# Editing a nanobody against a DUF1353 domain-containing protein

The target, a DUF1353 domain-containing protein: MERFPDELVLRKLNGSEWEVQARFRYWSARLLWWIEVPAGFTTDLASIPWFGRWYVSVDGDHTKAAVVHDYLYTRASAATFPSLTRREADRVFREALRLRGVGPIKTWIMYAAVRIGGGRMYRDE

The starting nanobody: QVQLQESGGGLVQAGGSLRLSCAASERISSDYLMGWFRQGPGKEREFAAAINWRVSVTYYADSVKGRFTISRDNDKNTVYLQMNSLKPDDTAVYYCAAYVPSSSSLSDLELADYYWGQGTQVTVSS

Here is the predicted structure of the unmutated complex.
């Protein structure tokens, strides 16, 4: 079963923002459910630590996981996952990073960064 | 083989509430969702609500969202469906299920990993 069946297609907006151009799905074994990121979703890729943002690429191993994680942090995702906690969203991020082949050290660094709390409140929007 | 036993169905007036229970005869693997389907008169069976045992995340059909609440008792292998603000359209046989959803559909009932209860009737009068 393909856990990331879609290509991630991003268009750069002004500044540090990106827009998802086509529906992008991830099957999470932790949730036993599809996470469906809609076309038009905008993100600044906040799940990628600031020291790694110069590496941001539409083809990067970690970029697909970051888009999913940014989506789970929004109130829009609560329509599907109303009881999803920040901790579980962060664990889904770790799951996705490993599925993309991100090495264990980099995975721990990225996971720790989102656990410590980047620049925004979970589902505060 | 796991057996699921529903209880709590009955007759209620519109706007009322009911609480359904589903007890499993033994512990269900955390790889399964546990939840509720319903089949109204002359309608096909439809998904209502499910809970993920591993992470306690809940899922709802749009038709019941905000009115129904699914919960679980970790110690008793039991899930509950609290149904509030009931409407005549909620009249159905409610089936408890333990299942693994397909990667393409929540309503794929041809999977061998399903366990079904016998159903409990809920009738909502005008």
């Amino acid at each position: 079963m393909e856990r990331f069946p879609d290509e991630l297609v991003l268009r750069k907006l002004n500044g540090s923002e990106w827009e998802v151009q086509a529906r992008f799905r991830y099957w999470s074994a932790r949730l036993l459910w599809w996470i469906e990121v809609p076309a038009g979703f905008t993100t600044d890729l906040a799940s990628i630590p600031w020291f790694g943002r110069w590496y941001v690429s539409v083809d990067g191993d970690h970029t697909k996981a970051a888009v999913v994680h940014d989506y789970l942090y929004t109130r829009a995702s609560a329509a599907t996952f109303p009881s999803l906690t920040r901790r579980e969203a962060d664990r889904v991020f770790r799951e996705a990073l490993r599925l993309r082949g991100v090495g264990p050290i980099k995975t721990w660094i990225m996971y720790a960064a989102v656990r410590i709390g980047g620049g925004r409140m979970y589902r505060d929007e | 083989q796991v057996q699921l036993q529903e209880s709590g169905g009955g007759l209620v007036q519109a706007g009322g509430s009911l609480r359904l229970s589903c007890a499993a005869s033994e512990r269900i693997s955390s790889d399964y969702l546990m939840g509720w389907f319903r089949q109204g008169p002359g309608k096909e069976r439809e998904f209502a609500a499910a809970i993920n045992w591993r992470v306690s995340v809940t899922y709802y059909a749009d038709s019941v969202k905000g009115r129904f609440t699914i919960s679980r008792d970790n110690d008793k292998n039991t899930v509950y469906l609290q149904m509030n603000s009931l409407k005549p359209d909620d009249t159905a046989v409610y089936y408890c299920a333990a299942y693994v959803p397909s990667s393409s559909s929540l309503s794929d009932l041809e999977l061998a990993d399903y366990y079904w209860g016998q159903g409990t009737q809920v009738t909502v009068s005008s």

The site includes target residues A29 to W34, nearby W27, the N-terminus and a stretch from A79 to E88. It offers aromatic and aliphatic side chains for packing, and backbone groups for hydrogen bonds. Numbering is sequential along each chain, not by an antibody scheme, and residues belong to the binder unless marked as the target's. All structures and binding effects here are computed, not measured.

## V57A

Consider V57A, which trims a CDR2 valine that grazes target L31, S83 and L84. Does it raise, lower or preserve binding?

It lowers predicted binding. No reliable pose emerges, and the valine's faint contacts do not explain the loss.

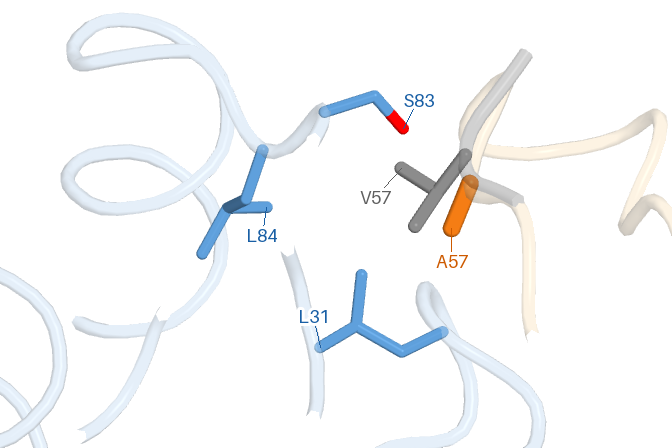
V57A overlaid on the earlier pose near target L31, S83 and L84, with the old side chain gray, the new one orange and target residues blue. Each close-up shows one of several predicted models, with close polar atoms joined by dashes; some don't hold up in repeat predictions, and the text doesn't count them.

## V57A and Y59L

This mutant pairs V57A with Y59L, replacing a CDR2 tyrosine that hydrogen-bonds to the target's L31 backbone and rests against its W33 and F81. Does the pair sacrifice binding strength?

Yes, predicted strength is sacrificed, and the pose is uncertain. Leucine lacks tyrosine's ring and hydroxyl, which may matter, but V57A also loses alone.

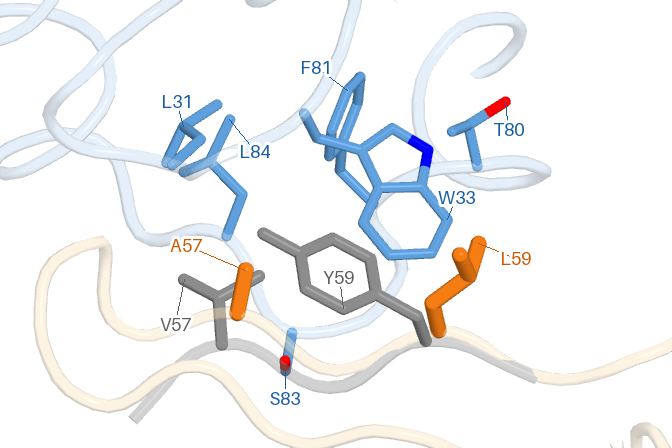
Y59L and V57A on the earlier pose, near target L31, W33 and F81.

## V57L and Y59L

Here Y59L accompanies V57L, which enlarges the side chain beside target L31, S83 and L84. Does this make a better binder?

No, a worse one is predicted, with no dependable pose. Neither a smaller nor a larger residue at 57 makes Y59L pay in this background.

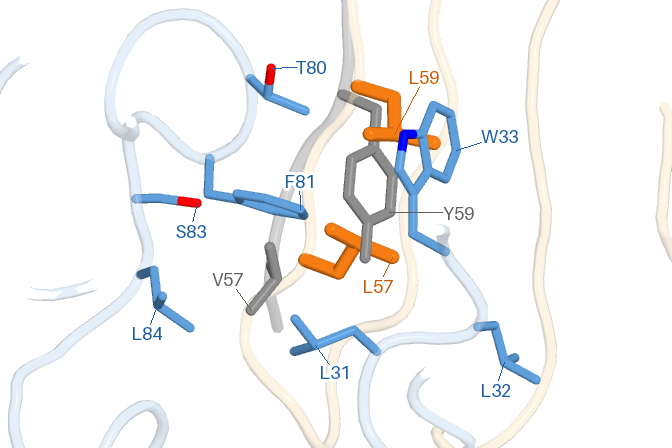
Y59L and V57L on the earlier pose, near target L31, W33 and F81.

## V57A, Y59L and S103M

S103M now joins V57A and Y59L. In CDR3, S103 touches target M1 and makes a backbone hydrogen bond to target W34. Is it fair to say this mutant outperforms the running best?

No, it is predicted to underperform. Its placement is too uncertain to show why, and the starting design stays.

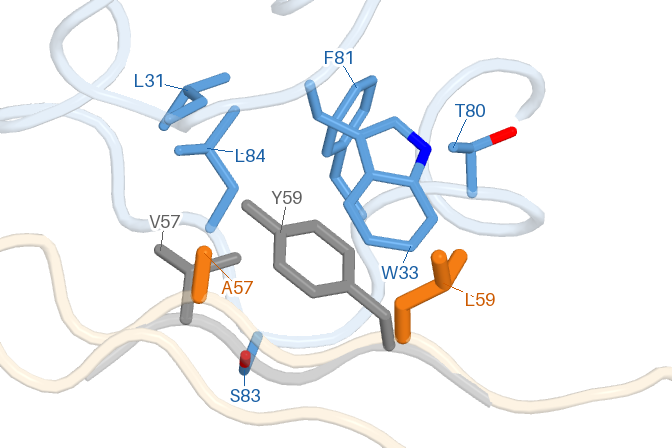
Y59L and V57A on the earlier pose, near target W33, F81 and S83.

## S103M and Y114D

S103M again replaces the serine beside target M1 and W34, while Y114D changes a CDR3 residue with no stable target contact. Do they bring about stronger binding?

Yes, stronger binding is predicted, and both edits are kept. M103 lies against target M1, R3 and W27, and P101 gains contact with target L32. D114 stays off the interface, so methionine's flexible, nonpolar reach is the likelier cause, though the edits are not separated.

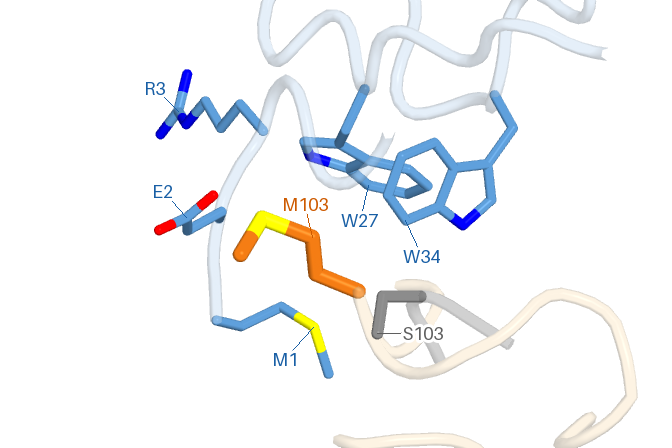
S103M beside target M1, R3, W27 and W34.

## V57A and V100R

Consider V57A, beside target L31, S83 and L84, with V100R, at a CDR3 position lacking steady target contact. Does binding rise, fall or hold?

Predicted binding rises, and both edits carry forward. A57 only brushes target L31 and S83, and R100 finds no lasting partner, so the contacts leave the gain unexplained. Since V57A alone loses in the starting design, R100 or the changed background may matter.

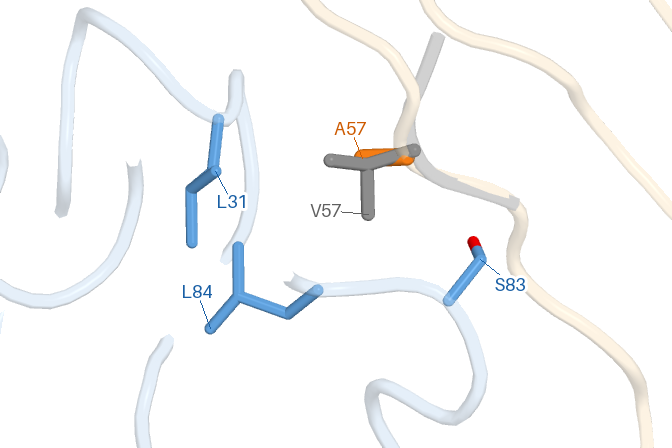
V57A beside target L31, S83 and L84.

## L33A

In CDR1, L33 presses against target L32 and W33. Does shortening it with L33A sacrifice binding strength?

No, predicted strength improves, and the edit is kept. A33 still meets target W33, and the pose shifts. N52 gains packing with target W33, and R54 with target L31 and L32. Meanwhile F47 leaves target W33, V55 leaves target E88, and N52 loses its hydrogen bond to target R30. The smaller side chain probably lets the loops settle differently around the bulky tryptophan.

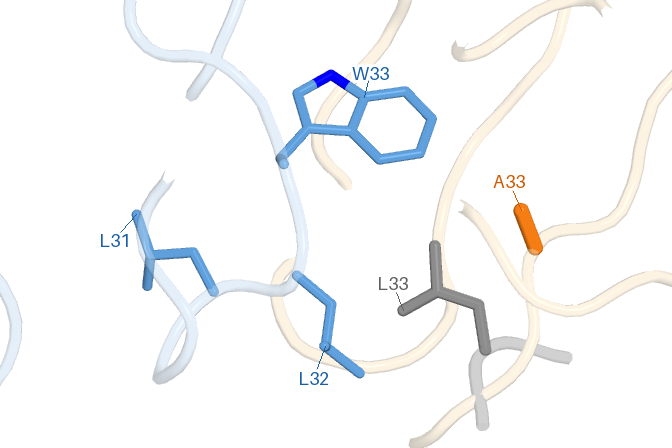
L33A beside target L31, L32 and W33.

## A57V and M103S

A57 now sits against target W33 and F81. M103 spans target M1, E2, R3, W27 and W34, with a backbone hydrogen bond to the last. Does restoring the starting residues, with A57V and M103S, make a better binder?

No, a far worse one is predicted, without a reliable pose. Serine probably gives up much of methionine's packing, and valine may crowd the shifted interface.

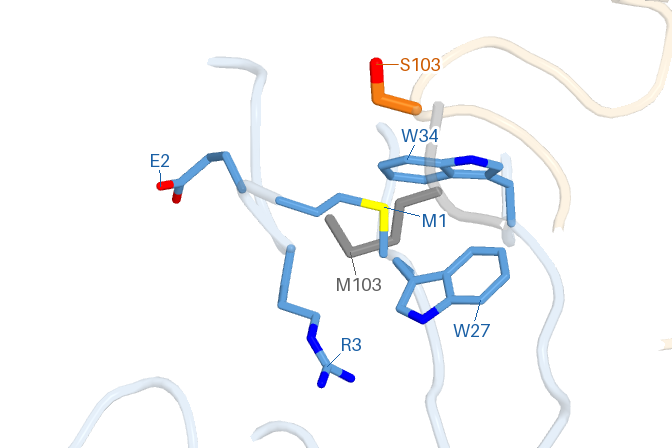
M103S beside target M1, R3, W27 and W34.

## A33I, A57Y and T58G

A33I and A57Y enlarge the two alanines touching target W33. T58G replaces a CDR2 threonine that hydrogen-bonds with target W33, A79 and T80. Can this mutant be said to outperform the running best?

No, it is predicted to underperform by a wide margin, and its pose is unresolved. Added bulk may crowd the tryptophan, while glycine may loosen the backbone.

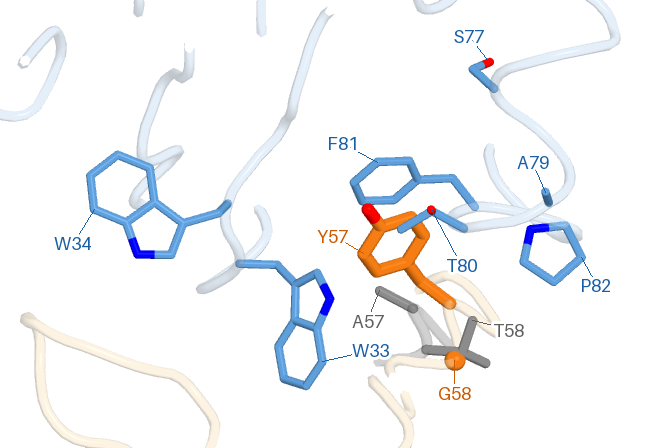
A57Y and T58G on the earlier pose, near target W33, A79, T80 and F81.

## A57H, M103I and L106I

A57H puts a polar ring beside target W33 and F81. M103I alters the contact with the target's N-terminus, and L106I reshapes a CDR3 leucine lying against target W27, W33 and W34. Does stronger binding result?

No, predicted binding weakens greatly, with no trustworthy pose. Histidine may be too large, or isoleucine's branch near the backbone may fit the tryptophans poorly.

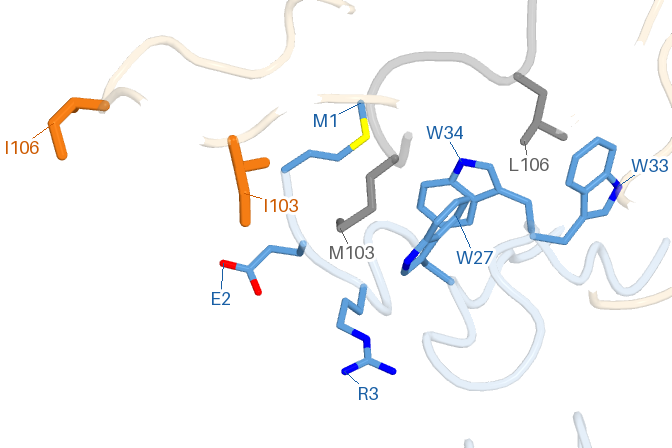
M103I and L106I on the earlier pose, near target M1, W27, W33 and W34.

## S30Y, R54K and L106V

Consider S30Y, R54K and L106V. S30 in CDR1 grazes target L32, R54 in CDR2 hydrogen-bonds to the target's R30 backbone and lies along its L31 and L32, and L106 meets the target's tryptophans. Is binding raised, lowered or preserved?

It is predicted to be lowered. Y30 makes no steady contact, K54 keeps the hydrogen bond but trades target L32 for R30, and V106 misses target W34. Reduced hydrophobic packing is a plausible cause.

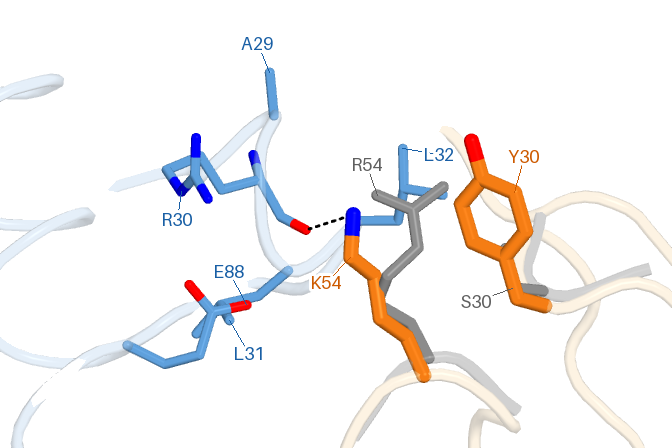
R54K and S30Y beside target R30, L31 and L32.

## V55D, S56G and S102N

In CDR2, V55 rests on target L31, and S56 skims target T80, P82 and S83. In CDR3, S102 brushes target W27 and W34. Do V55D, S56G and S102N sacrifice strength?

Yes, much predicted strength is lost, and no clear pose remains. Aspartate's charge would suit a leucine neighbor poorly, though either other edit could contribute.

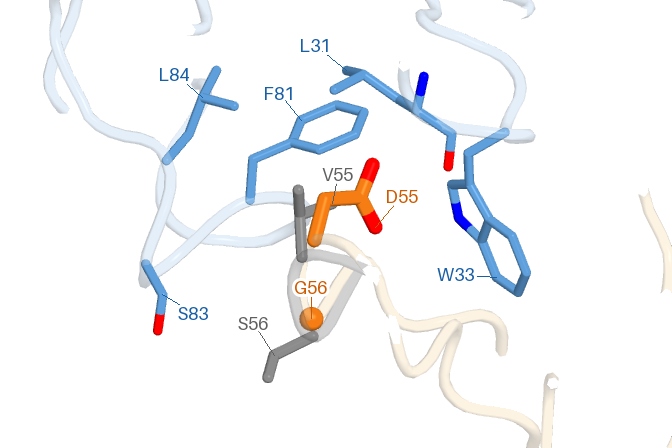
V55D and S56G on the earlier pose, near target L31, F81 and S83.

## Y59L, S107I and E110D

By now Y59 contacts only target W33, while S107 and E110 in CDR3 have no stable target partners. Do Y59L, S107I and E110D make a better binder?

Yes, by prediction they do, and all three are kept. L59 just grazes target W33, and I107 and D110 stay off the interface, so the contacts do not account for the gain. Tyrosine may be easier to spare now that its hydrogen bond to target L31 is gone.

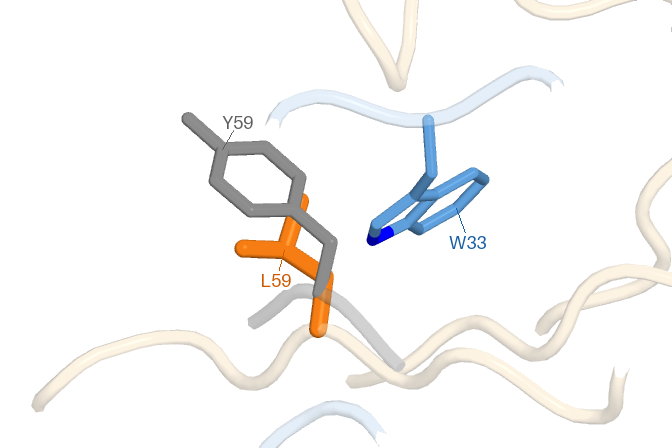
Y59L beside target W33.

## L59F

L59F puts a ring where leucine lightly touches target W33. Is it true that this mutant outperforms the running best?

No, it is predicted to underperform. F59 lies more fully against target W33, but M103 loses target E2 and L106 loses target W27. Closer packing here seems to cost CDR3 some of its fit.

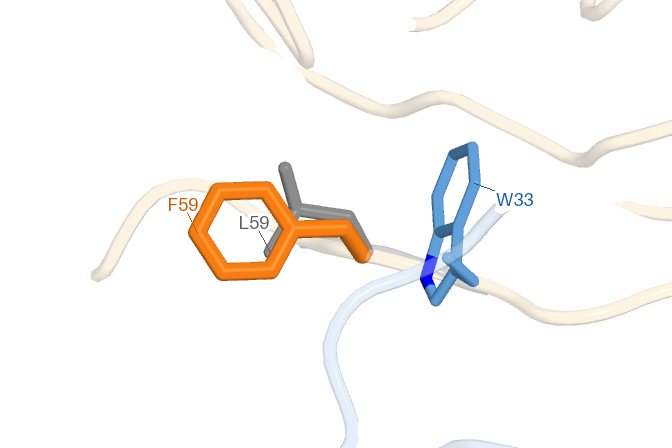
L59F beside target W33.

## D31N, R54S and L106F

D31 in CDR1 leans on target L32, R54 engages target R30 to L32, and L106 meets target W27, W33 and W34. Do D31N, R54S and L106F bring about stronger binding?

No, modelled binding weakens. N31 only skims target L32 and S54 has no steady contact, while F106 keeps the same tryptophans. A50 and L59 gain packing with target W33, and V55 a backbone hydrogen bond with target S83, but T58 loses target A79 and M103 loses target E2. Losing arginine's reach is one likely cost.

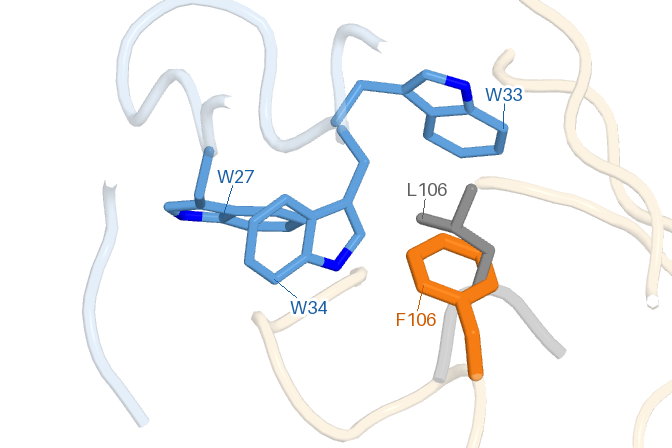
L106F beside target W27, W33 and W34.

## R54Q and A57M

Consider R54Q, shortening the side chain along target R30 to L32, with A57M, lengthening the one against target W33 and F81. Does binding rise, fall or hold?

Predicted binding falls sharply. Q54 keeps the hydrogen bond to target R30 but loses both leucines, and M57 trades target F81 for T80. L59 gains target W33, while T58 loses target A79 and M103 loses target E2. Lost packing at 54 and crowding at 57 may both contribute.

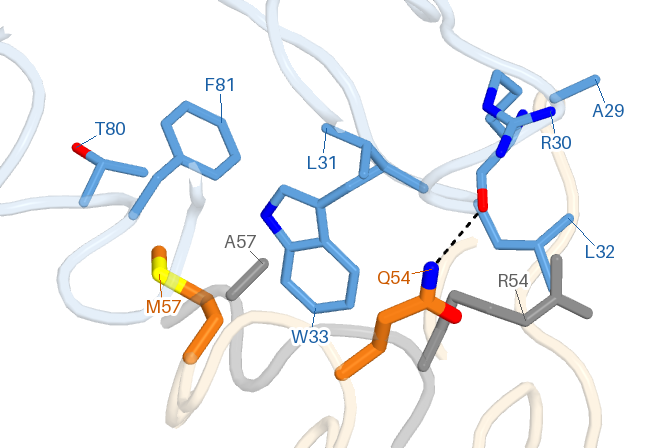
A57M and R54Q beside target R30, L31, L32, W33, T80 and F81.

## M103A

M103 covers target M1, E2, R3, W27 and W34. Does cutting it back with M103A sacrifice strength?

Yes, predicted strength drops. A103 keeps the backbone hydrogen bond to target W34 but no longer reaches target E2 or R3, and L106 loses target W27. This lone edit suggests that methionine's length matters.

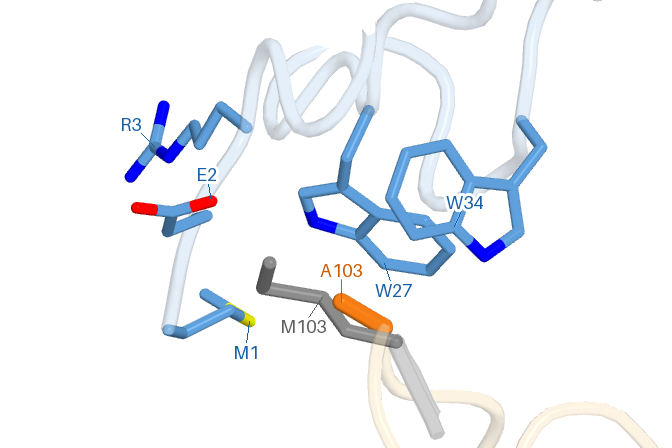
M103A beside target M1, E2, R3, W27 and W34.

## N52T

In CDR2, N52 hydrogen-bonds to the target's L31 backbone and touches its W33. Does N52T make a better binder?

No, a far worse one is predicted. T52 still meets target W33, and L59 gains packing there, but the hydrogen bond disappears. Threonine's hydroxyl probably cannot reach as far as asparagine's amide.

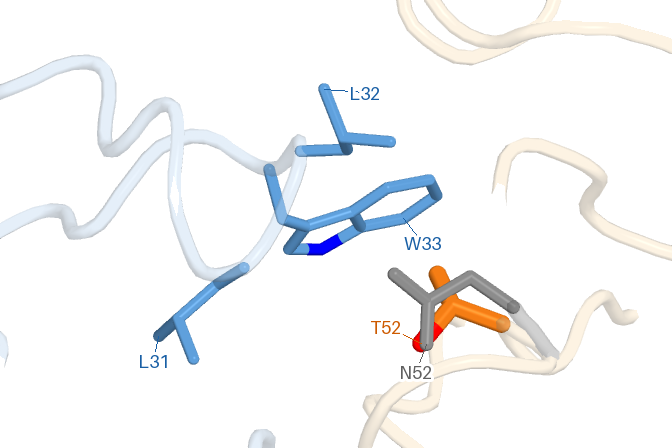
N52T beside target L31, L32 and W33.

## The overall best design

The best design carries L33A, V57A, Y59L, V100R, S103M, S107I, E110D and Y114D. It is predicted to bind far better than the start, with a confidently modelled interface.

Its sequence: QVQLQESGGGLVQAGGSLRLSCAASERISSDYAMGWFRQGPGKEREFAAAINWRVSATLYADSVKGRFTISRDNDKNTVYLQMNSLKPDDTAVYYCAAYRPSMSSLIDLDLADDYWGQGTQVTVSS

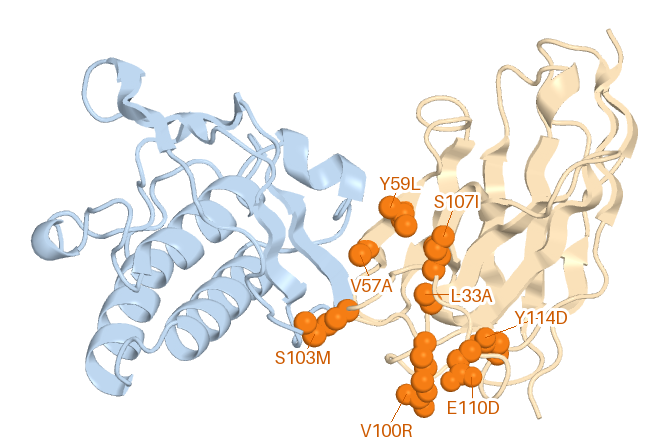
The final complex, with the target pale blue, the binder pale orange and side chains that differ from the start as orange spheres.

## What does this target want from a binder?

The predictions favor small residues against target W33: alanine at 33 and, in the resulting pose, alanine at 57. From CDR3 they favor nonpolar reach, with M103 extending from target W27 and W34 to the target's N-terminus, L106 against the tryptophans, and P101 on target W33.

Along target R30 to L32, they favor an asparagine at 52 that bonds to the backbone and an arginine at 54 that both bonds and packs. D31 and V55 add packing there, while T58 holds the backbone of target A79 and T80. The preferences at 33, 52 and 103 have support from single edits, and the others are less certain.

The predictions argue against shortening 52 or 103, or placing phenylalanine at 59. More tentatively, they disfavor bulk at 57 in the final pose, a negative charge at 55, and glycine at 56 or 58.